Designing an antibody against the bacterial toxin RelE

The antibody covers a surface of RelE where a helix bearing glutamates and leucines lies beside short strands and their connecting loops. Exposed backbone, hydrophobic side chains and several positive charges share this face. All structures and outcomes here are computed, and none has been tested in the laboratory.

Target: MSYDLILTDNFKKEAKKLLKKYASLKLELAELGELLQENPTLGISLGNGVFKIRLAVASKNKGKSGGMRILYLVRIINQKIYLFSIFDKSEKESISAKDITEILKMKTFYNTKPTSKS

Starting antibody: VH: QVQLQQSGPGLVKPSQTLSLTCGISGDSVSSSYSAWNWLRQSPSRGLEWLGRTYYIYGWSNDYAVSMKSRITINPDTSRNQFSLQLNSVTPEDTAVYYCARGRRLGPLEYPLYIDVWGRGTLVTVSS VL: QSVLTQPPSASGTPGQRVTISCSGSSSDSGYGQVNWYQQVPGKPPKLLIYYDNKRPSGVSDRFSGSKSGTSASLAISGLQSEDEADYYCEAFEDGDDADVFGGGTKLTVL

A model of the two together, with the target as the first chain:
Amino acid sequence: MSYDLILTDNFKKEAKKLLKKYASLKLELAELGELLQENPTLGISLGNGVFKIRLAVASKNKGKSGGMRILYLVRIINQKIYLFSIFDKSEKESISAKDITEILKMKTFYNTKPTSKS
Amino acid sequence: QVQLQQSGPGLVKPSQTLSLTCGISGDSVSSSYSAWNWLRQSPSRGLEWLGRTYYIYGWSNDYAVSMKSRITINPDTSRNQFSLQLNSVTPEDTAVYYCARGRRLGPLEYPLYIDVWGRGTLVTVSS
Amino acid sequence: QSVLTQPPSASGTPGQRVTISCSGSSSDSGYGQVNWYQQVPGKPPKLLIYYDNKRPSGVSDRFSGSKSGTSASLAISGLQSEDEADYYCEAFEDGDDADVFGGGTKLTVL
């Protein structure tokens, strides 16, 4: 029933900068993690099992636009949720379907070494 | 129980401003779990979302692209209500207007569904 | 602008199962989860299904929702005369920060 939540290396890198900038973000991310594990398809579907969430952040300019955007992949076969990108809407435009397709091909997404031994 | 009470004139002349208000009981217009929507319905256009106002770490508005140039939705926390102003109306703006509560979930910026609707106010735009 | 497409009408006889489709046009923008509303003539819409397939308290389990890709479906099993109403799908459209409603389906119970 519950999905495993996995943070990719790219997500960790992007989140590190934002966590330093926005003190409340850790709490909002923790709450989001719980919501996604109970309802993986809660976000806006972008196709191919990829979703986007719009996350409000208390420590980001009260009453101002944006919040954060989080991209994640749901793999139903193994019940995994991969958080693979987070960005501040005020600093970055939306990502196109073509760009998402390219991201899904990246090695970082699988977070594993090549299986040349097996 | 959450209830919504709509008020405003039922007849507006072309080129004037349509103004409606929606009173809220059983909830707060500033609740971070709610978003406050205006919609309209006509036989020719069906059910049409116009816009919303909501409070999550500050006030925000979203407006339908087709309405952006003419619409304003404002909260009034002292009276626990929210309003619709639609400028420069034409007969095509004749419709039943609804206010409605949308629900929000956790830190998500957008509402997920509409659970409470007002009774509707027929507004006719005619000279 | 994004559009949710529904058939303008549907019909069935008492006891039958009827489905109503809701599909979005393709674009770079995405849609949120689909909600369904029932509108009996003379009354405001009422929430019937939310989060693609959840029923609020008080809604009969004869109503069910499903979604696959950009296509959603409302199913009504054991059709009854009181199910005669207009049905609307709705979803959040990310590109414009807007809610989008389908054109509605008038269900007739024969």

Residues are numbered sequentially along each chain, not by an antibody convention. Each design is built from the best so far, the current lead, and compared with it.

1. Light D28R with light D94E leaves predicted affinity about level, so the starting antibody stays the lead. Position 28 makes no steady contact either way. Light D94, in CDR-L3, forms salt bridges with target K52 and R54; the longer glutamate keeps only the one to K52, while still touching target I44. That partial pairing appears sufficient here.

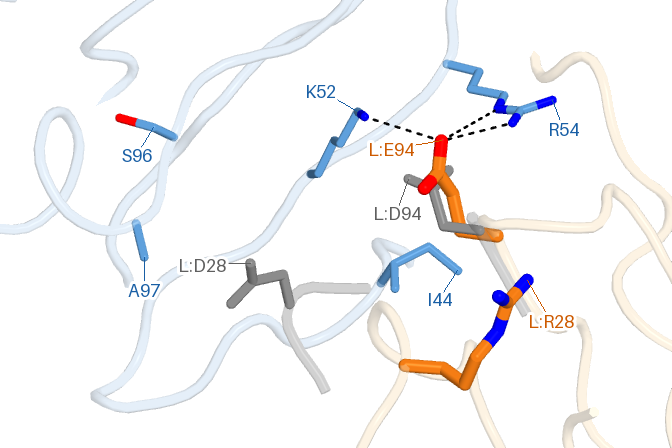
Light D94E and D28R with target I44, K52 and R54, showing old side chains in gray, new ones in orange and target residues in blue. Only one of the repeated predictions is pictured each time, with dashes for its possible hydrogen bonds; only those that persist from model to model count as bonds in the text.

2. Light Q33W is strongly disfavored by the calculation. The CDR-L1 glutamine rests against target T41 and L42 and hydrogen-bonds to the T41 backbone. With tryptophan, the antibody cannot be placed reliably, perhaps because the large ring has no room beside this loop.

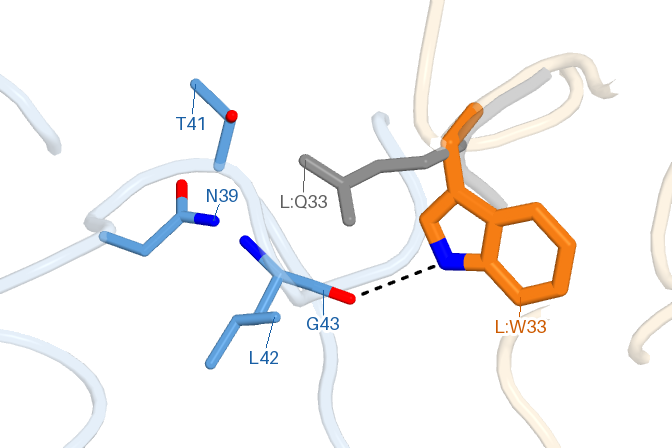
Light Q33W with target N39, T41, L42 and G43.

3. Heavy G106W with heavy E109D is predicted to bind far worse, again without a trustworthy placement. Both lie in CDR-H3. Heavy G106 only grazes target E31 and L35, while heavy E109 bonds to the backbone of target R54 and G67 and pairs with R69. Tryptophan may crowd the helix, or aspartate may fall short of its partners.

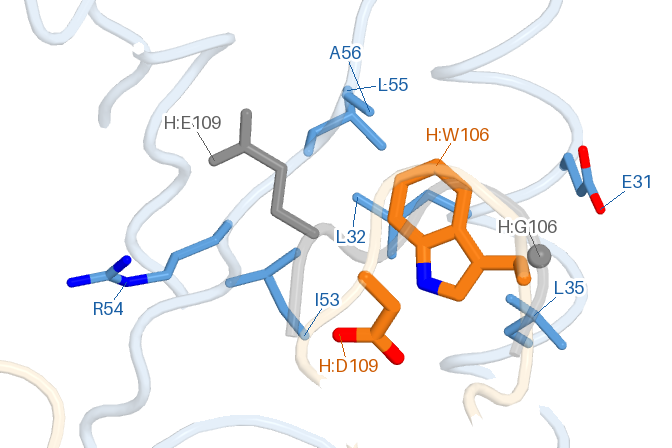
Heavy G106W and E109D, laid onto the earlier design's pose, with target E31, L35, R54 and A56.

4. With heavy P107N and heavy Y110H, predicted affinity rises, and this design becomes the current lead. Asparagine keeps proline's backbone hydrogen bond with target A56 and its contact with L55, and trades packing against target E28 and E31 for a hydrogen bond to E31. Histidine touches target I44 but loses tyrosine's contact with R54. A polar donor plausibly suits the acidic helix, though either swap could explain the gain.

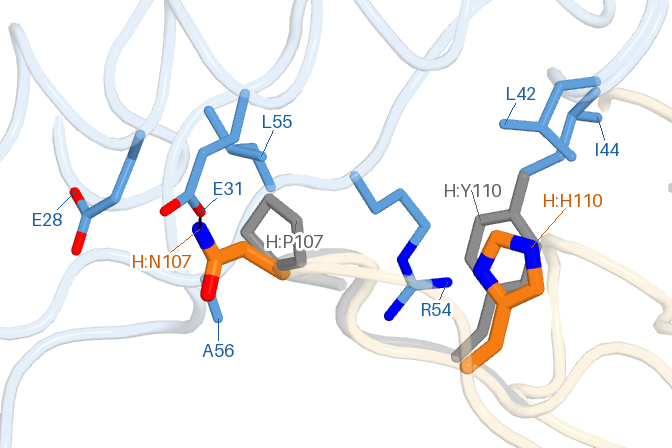
Heavy P107N and Y110H with target E28, E31, I44, R54 and A56.

5. Heavy L108Y with heavy E109W is computed to be unfavorable. Tyrosine leaves leucine's contacts with target L42 and I53 and reaches the helix, bonding to the backbone of E31 and L32. Tryptophan lies against target R54 and K64 but forfeits glutamate's backbone hydrogen bonds and its salt bridges to R54 and R69. Those losses may outweigh the new helix contacts.

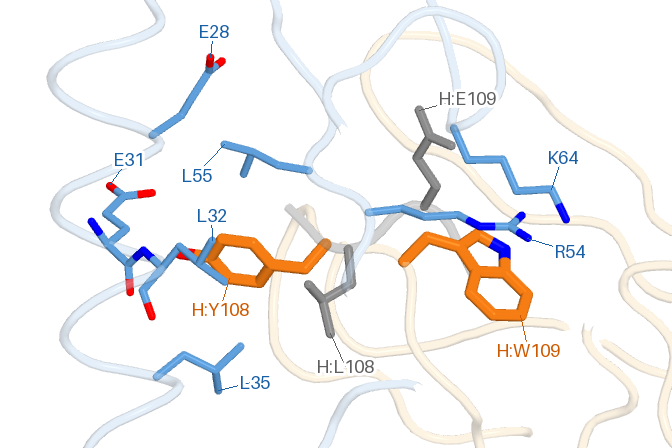
Heavy L108Y and E109W with target E31, L32, R54 and K64.

6. Light Q33P is favored by the calculation and joins the lead. Glutamine, by now hydrogen-bonded to target N39 and touching T41 and L42, gives way to a proline that touches only L42. Fewer contacts can therefore accompany a better prediction. The compact ring may fit against the leucine or stiffen CDR-L1 in a useful shape.

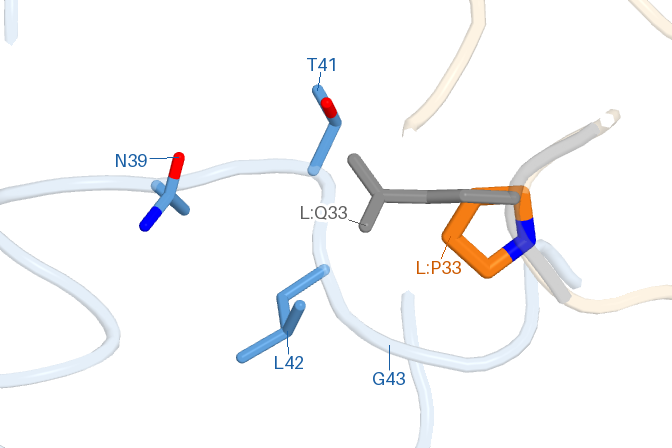
Light Q33P with target N39, T41 and L42.

7. Predicted affinity falls sharply with light D94T. Aspartate's salt bridges to target K52 and R54 disappear, and threonine merely brushes I44, L46 and K52. New contacts elsewhere, including a hydrogen bond from heavy S60 to target K62, do not compensate. Since glutamate was tolerated in design 1, negative charge seems to be what this position needs.

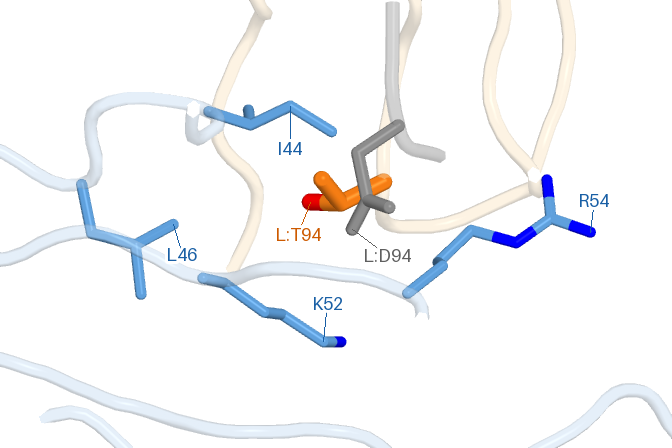
Light D94T with target I44, L46, K52 and R54.

8. Heavy Y54L makes little difference to the prediction and is not kept. Neither side chain at this CDR-H2 position holds a steady target contact. Nearby, heavy P111 gains a contact with target L42 while heavy E109 and H110 lose some packing, with no clear net effect.

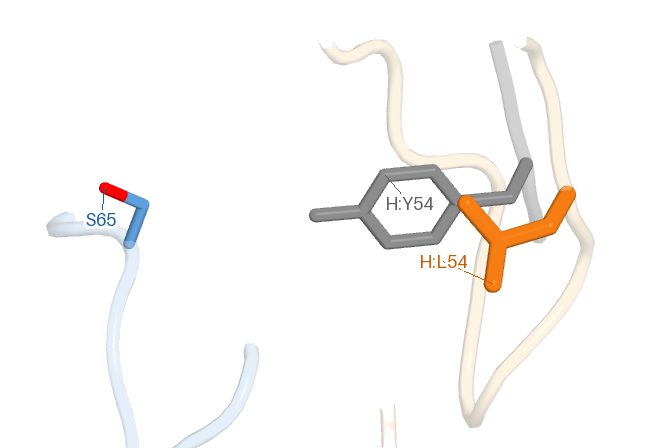
Heavy Y54L with target S65.

9. Heavy P111T with light G30N is predicted to bind better, and both swaps carry forward. Threonine just reaches target L42, where proline had no steady contact. Glycine only skimmed target I44 to L46, whereas asparagine hydrogen-bonds to the S45 backbone and leans on L46. Heavy H110 also gains a bond to the target L42 backbone. Satisfying exposed backbone is a plausible benefit, but the two swaps cannot be credited separately.

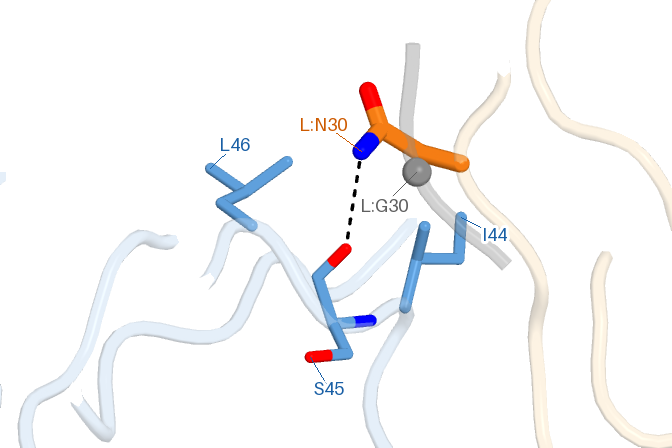
Light G30N with target I44, S45 and L46.

10. Heavy L108Y with light F92K is computed to be highly unfavorable. Tyrosine again bonds to the target's helix and gives up I53, and heavy E109 loses its backbone bond with target R54. In CDR-L3, phenylalanine lay against that arginine, but lysine finds no steady partner. Replacing an aromatic ring with a like charge beside R54 could add to any cost of the tyrosine.

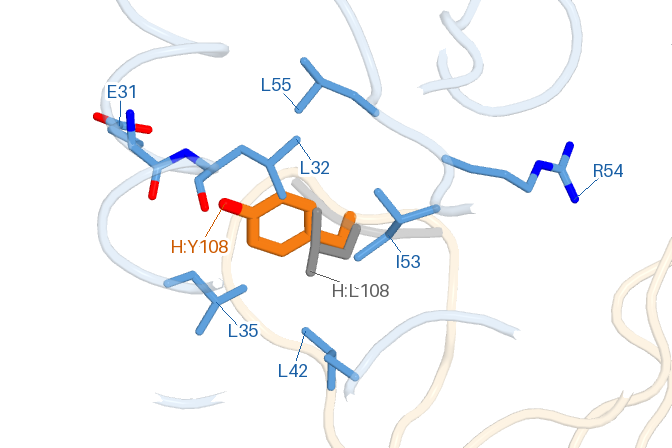
Heavy L108Y with target E31, L32, L35 and I53.

11. The calculation is essentially indifferent to heavy Y57F, and the lead is unchanged. Both rings cover target A56, V57 and A58. Tyrosine hydrogen-bonded to target E28 in the starting antibody but no longer does in the current lead, so its hydroxyl appears dispensable.

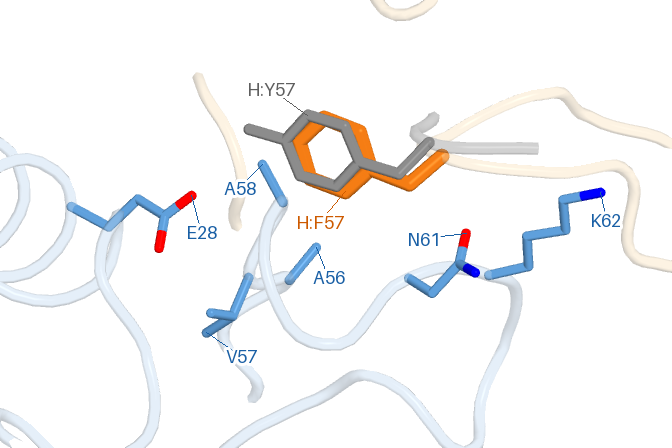
Heavy Y57F with target E28, A56, V57 and A58.

12. Heavy L108N with light P33V sends predicted affinity steeply down. Valine touches target L42 as proline did. Asparagine keeps target I53 and bonds to the R54 backbone, but loses L35. The antibody shifts, and heavy E109 loses its own backbone bond with R54. A polar group may suit leucine's hydrophobic site poorly, though losing proline's rigidity could also matter.

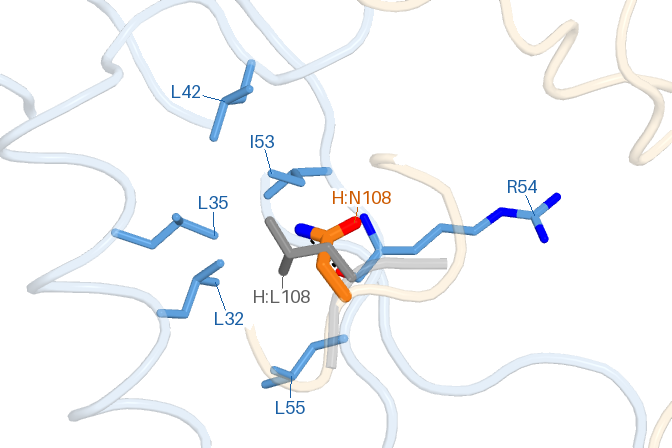
Heavy L108N with target L35, I53 and R54.

13. Heavy S60R with light F92L is disfavored by the calculation. Serine had no steady contact, and arginine only grazes target A56. Leucine gives up phenylalanine's contact with target R54 and scarcely reaches I44, while heavy H110 loses its bond to the target L42 backbone. As in design 10, a flat ring may be the better partner for arginine, though neither design tests this alone.

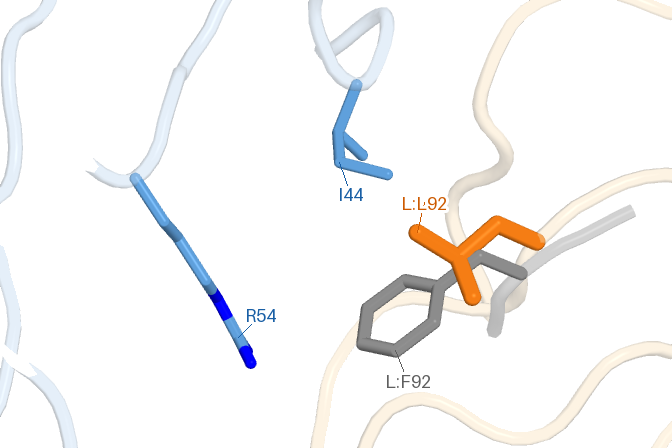
Light F92L with target I44 and R54.

14. Heavy I56E with heavy H110Y is predicted to bind worse. Glutamate touches target A56 as isoleucine did, placing a charge against a nonpolar residue. The restored tyrosine keeps histidine's packing and its bond to the target L42 backbone, but lacks the bond to the R54 backbone. Light D94 also loses a hydrogen bond to R54. Either swap could be responsible.

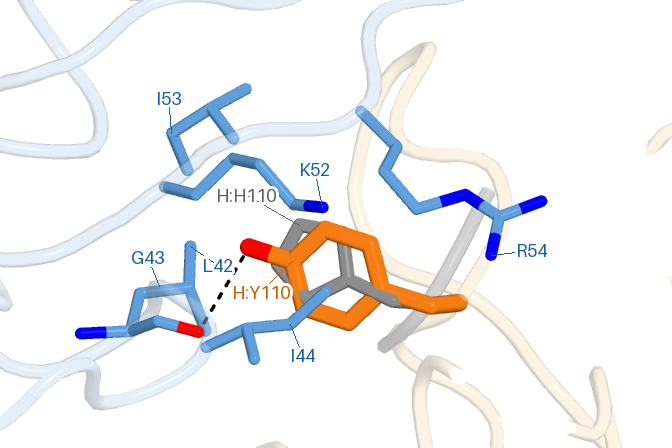
Heavy H110Y with target L42, G43, I44, I53 and R54.

15. Predicted affinity holds roughly steady with heavy S60T, which is not adopted. Threonine reaches target K64, where serine had no steady contact, but this extra touch at the edge of the site seems to add little.

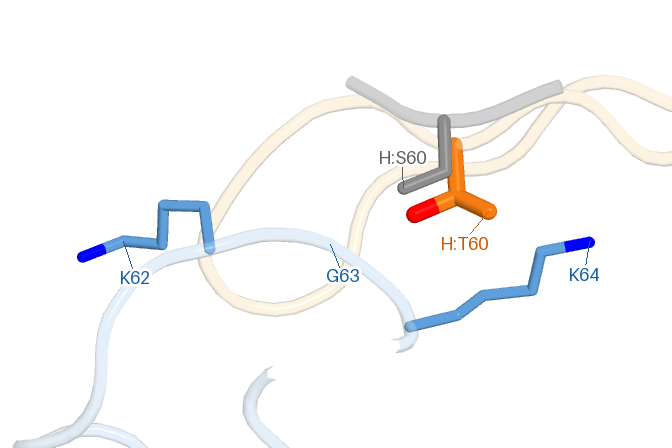
Heavy S60T with target K62, G63 and K64.

16. Heavy Y57P with light P33K is computed to be unfavorable. Of the three target residues under tyrosine, proline retains only A58. Lysine keeps target L42 and adds hydrogen bonds to T41, yet light Y31 loses its backbone bond with target S45, and heavy E109 its salt bridge with R54. Lost ring coverage and a disturbed CDR-L1 are both possible causes.

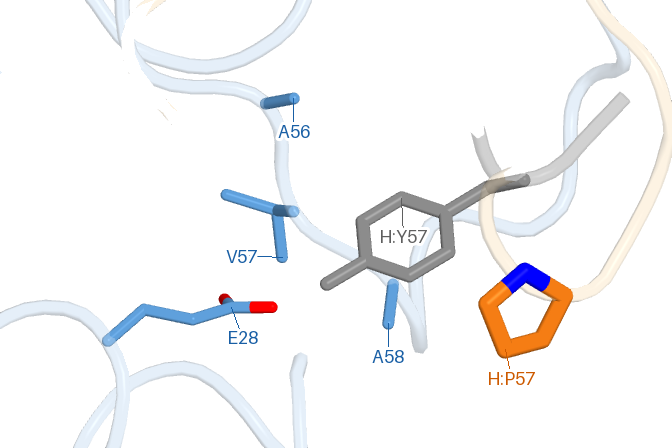
Heavy Y57P with target A56, V57 and A58.

The best overall is design 9, which carries heavy P107N, Y110H and P111T with light G30N and Q33P. It is predicted to bind far better than the starting antibody, and its interface is modelled with confidence.

Final antibody: VH: QVQLQQSGPGLVKPSQTLSLTCGISGDSVSSSYSAWNWLRQSPSRGLEWLGRTYYIYGWSNDYAVSMKSRITINPDTSRNQFSLQLNSVTPEDTAVYYCARGRRLGNLEHTLYIDVWGRGTLVTVSS VL: QSVLTQPPSASGTPGQRVTISCSGSSSDSNYGPVNWYQQVPGKPPKLLIYYDNKRPSGVSDRFSGSKSGTSASLAISGLQSEDEADYYCEAFEDGDDADVFGGGTKLTVL

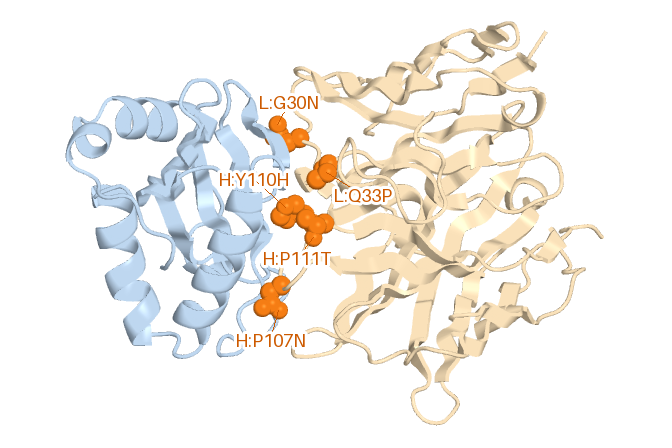
The final complex, with the target in pale blue, the antibody in pale orange and side chains that differ from the start as orange spheres.

The predictions favor a binder that surrounds target R54 and meets the neighboring positive charges with acids. Light 94 should carry a carboxylate toward target K52 and R54, supported by light D97, and heavy E109 pairs with target R54 and R69. Exposed target backbone at L42, S45, R54 and A56 takes hydrogen bonds from heavy H110, E109 and N107 and light N30 and Y31, some through their own backbone.

The nonpolar patches appear to want a close fit: leucines at heavy 105 and 108 for target L35, L42 and I53, proline at light 33 for L42, and a ring at heavy 57 over A56 to A58. Phenylalanine at light 92 seems worth keeping against target R54.

The clearest things to avoid, by these calculations, are tryptophan at light 33 and loss of the charge at light 94. Replacing heavy L108, heavy E109 or light F92 also accompanies poorer predictions, although always alongside a second swap.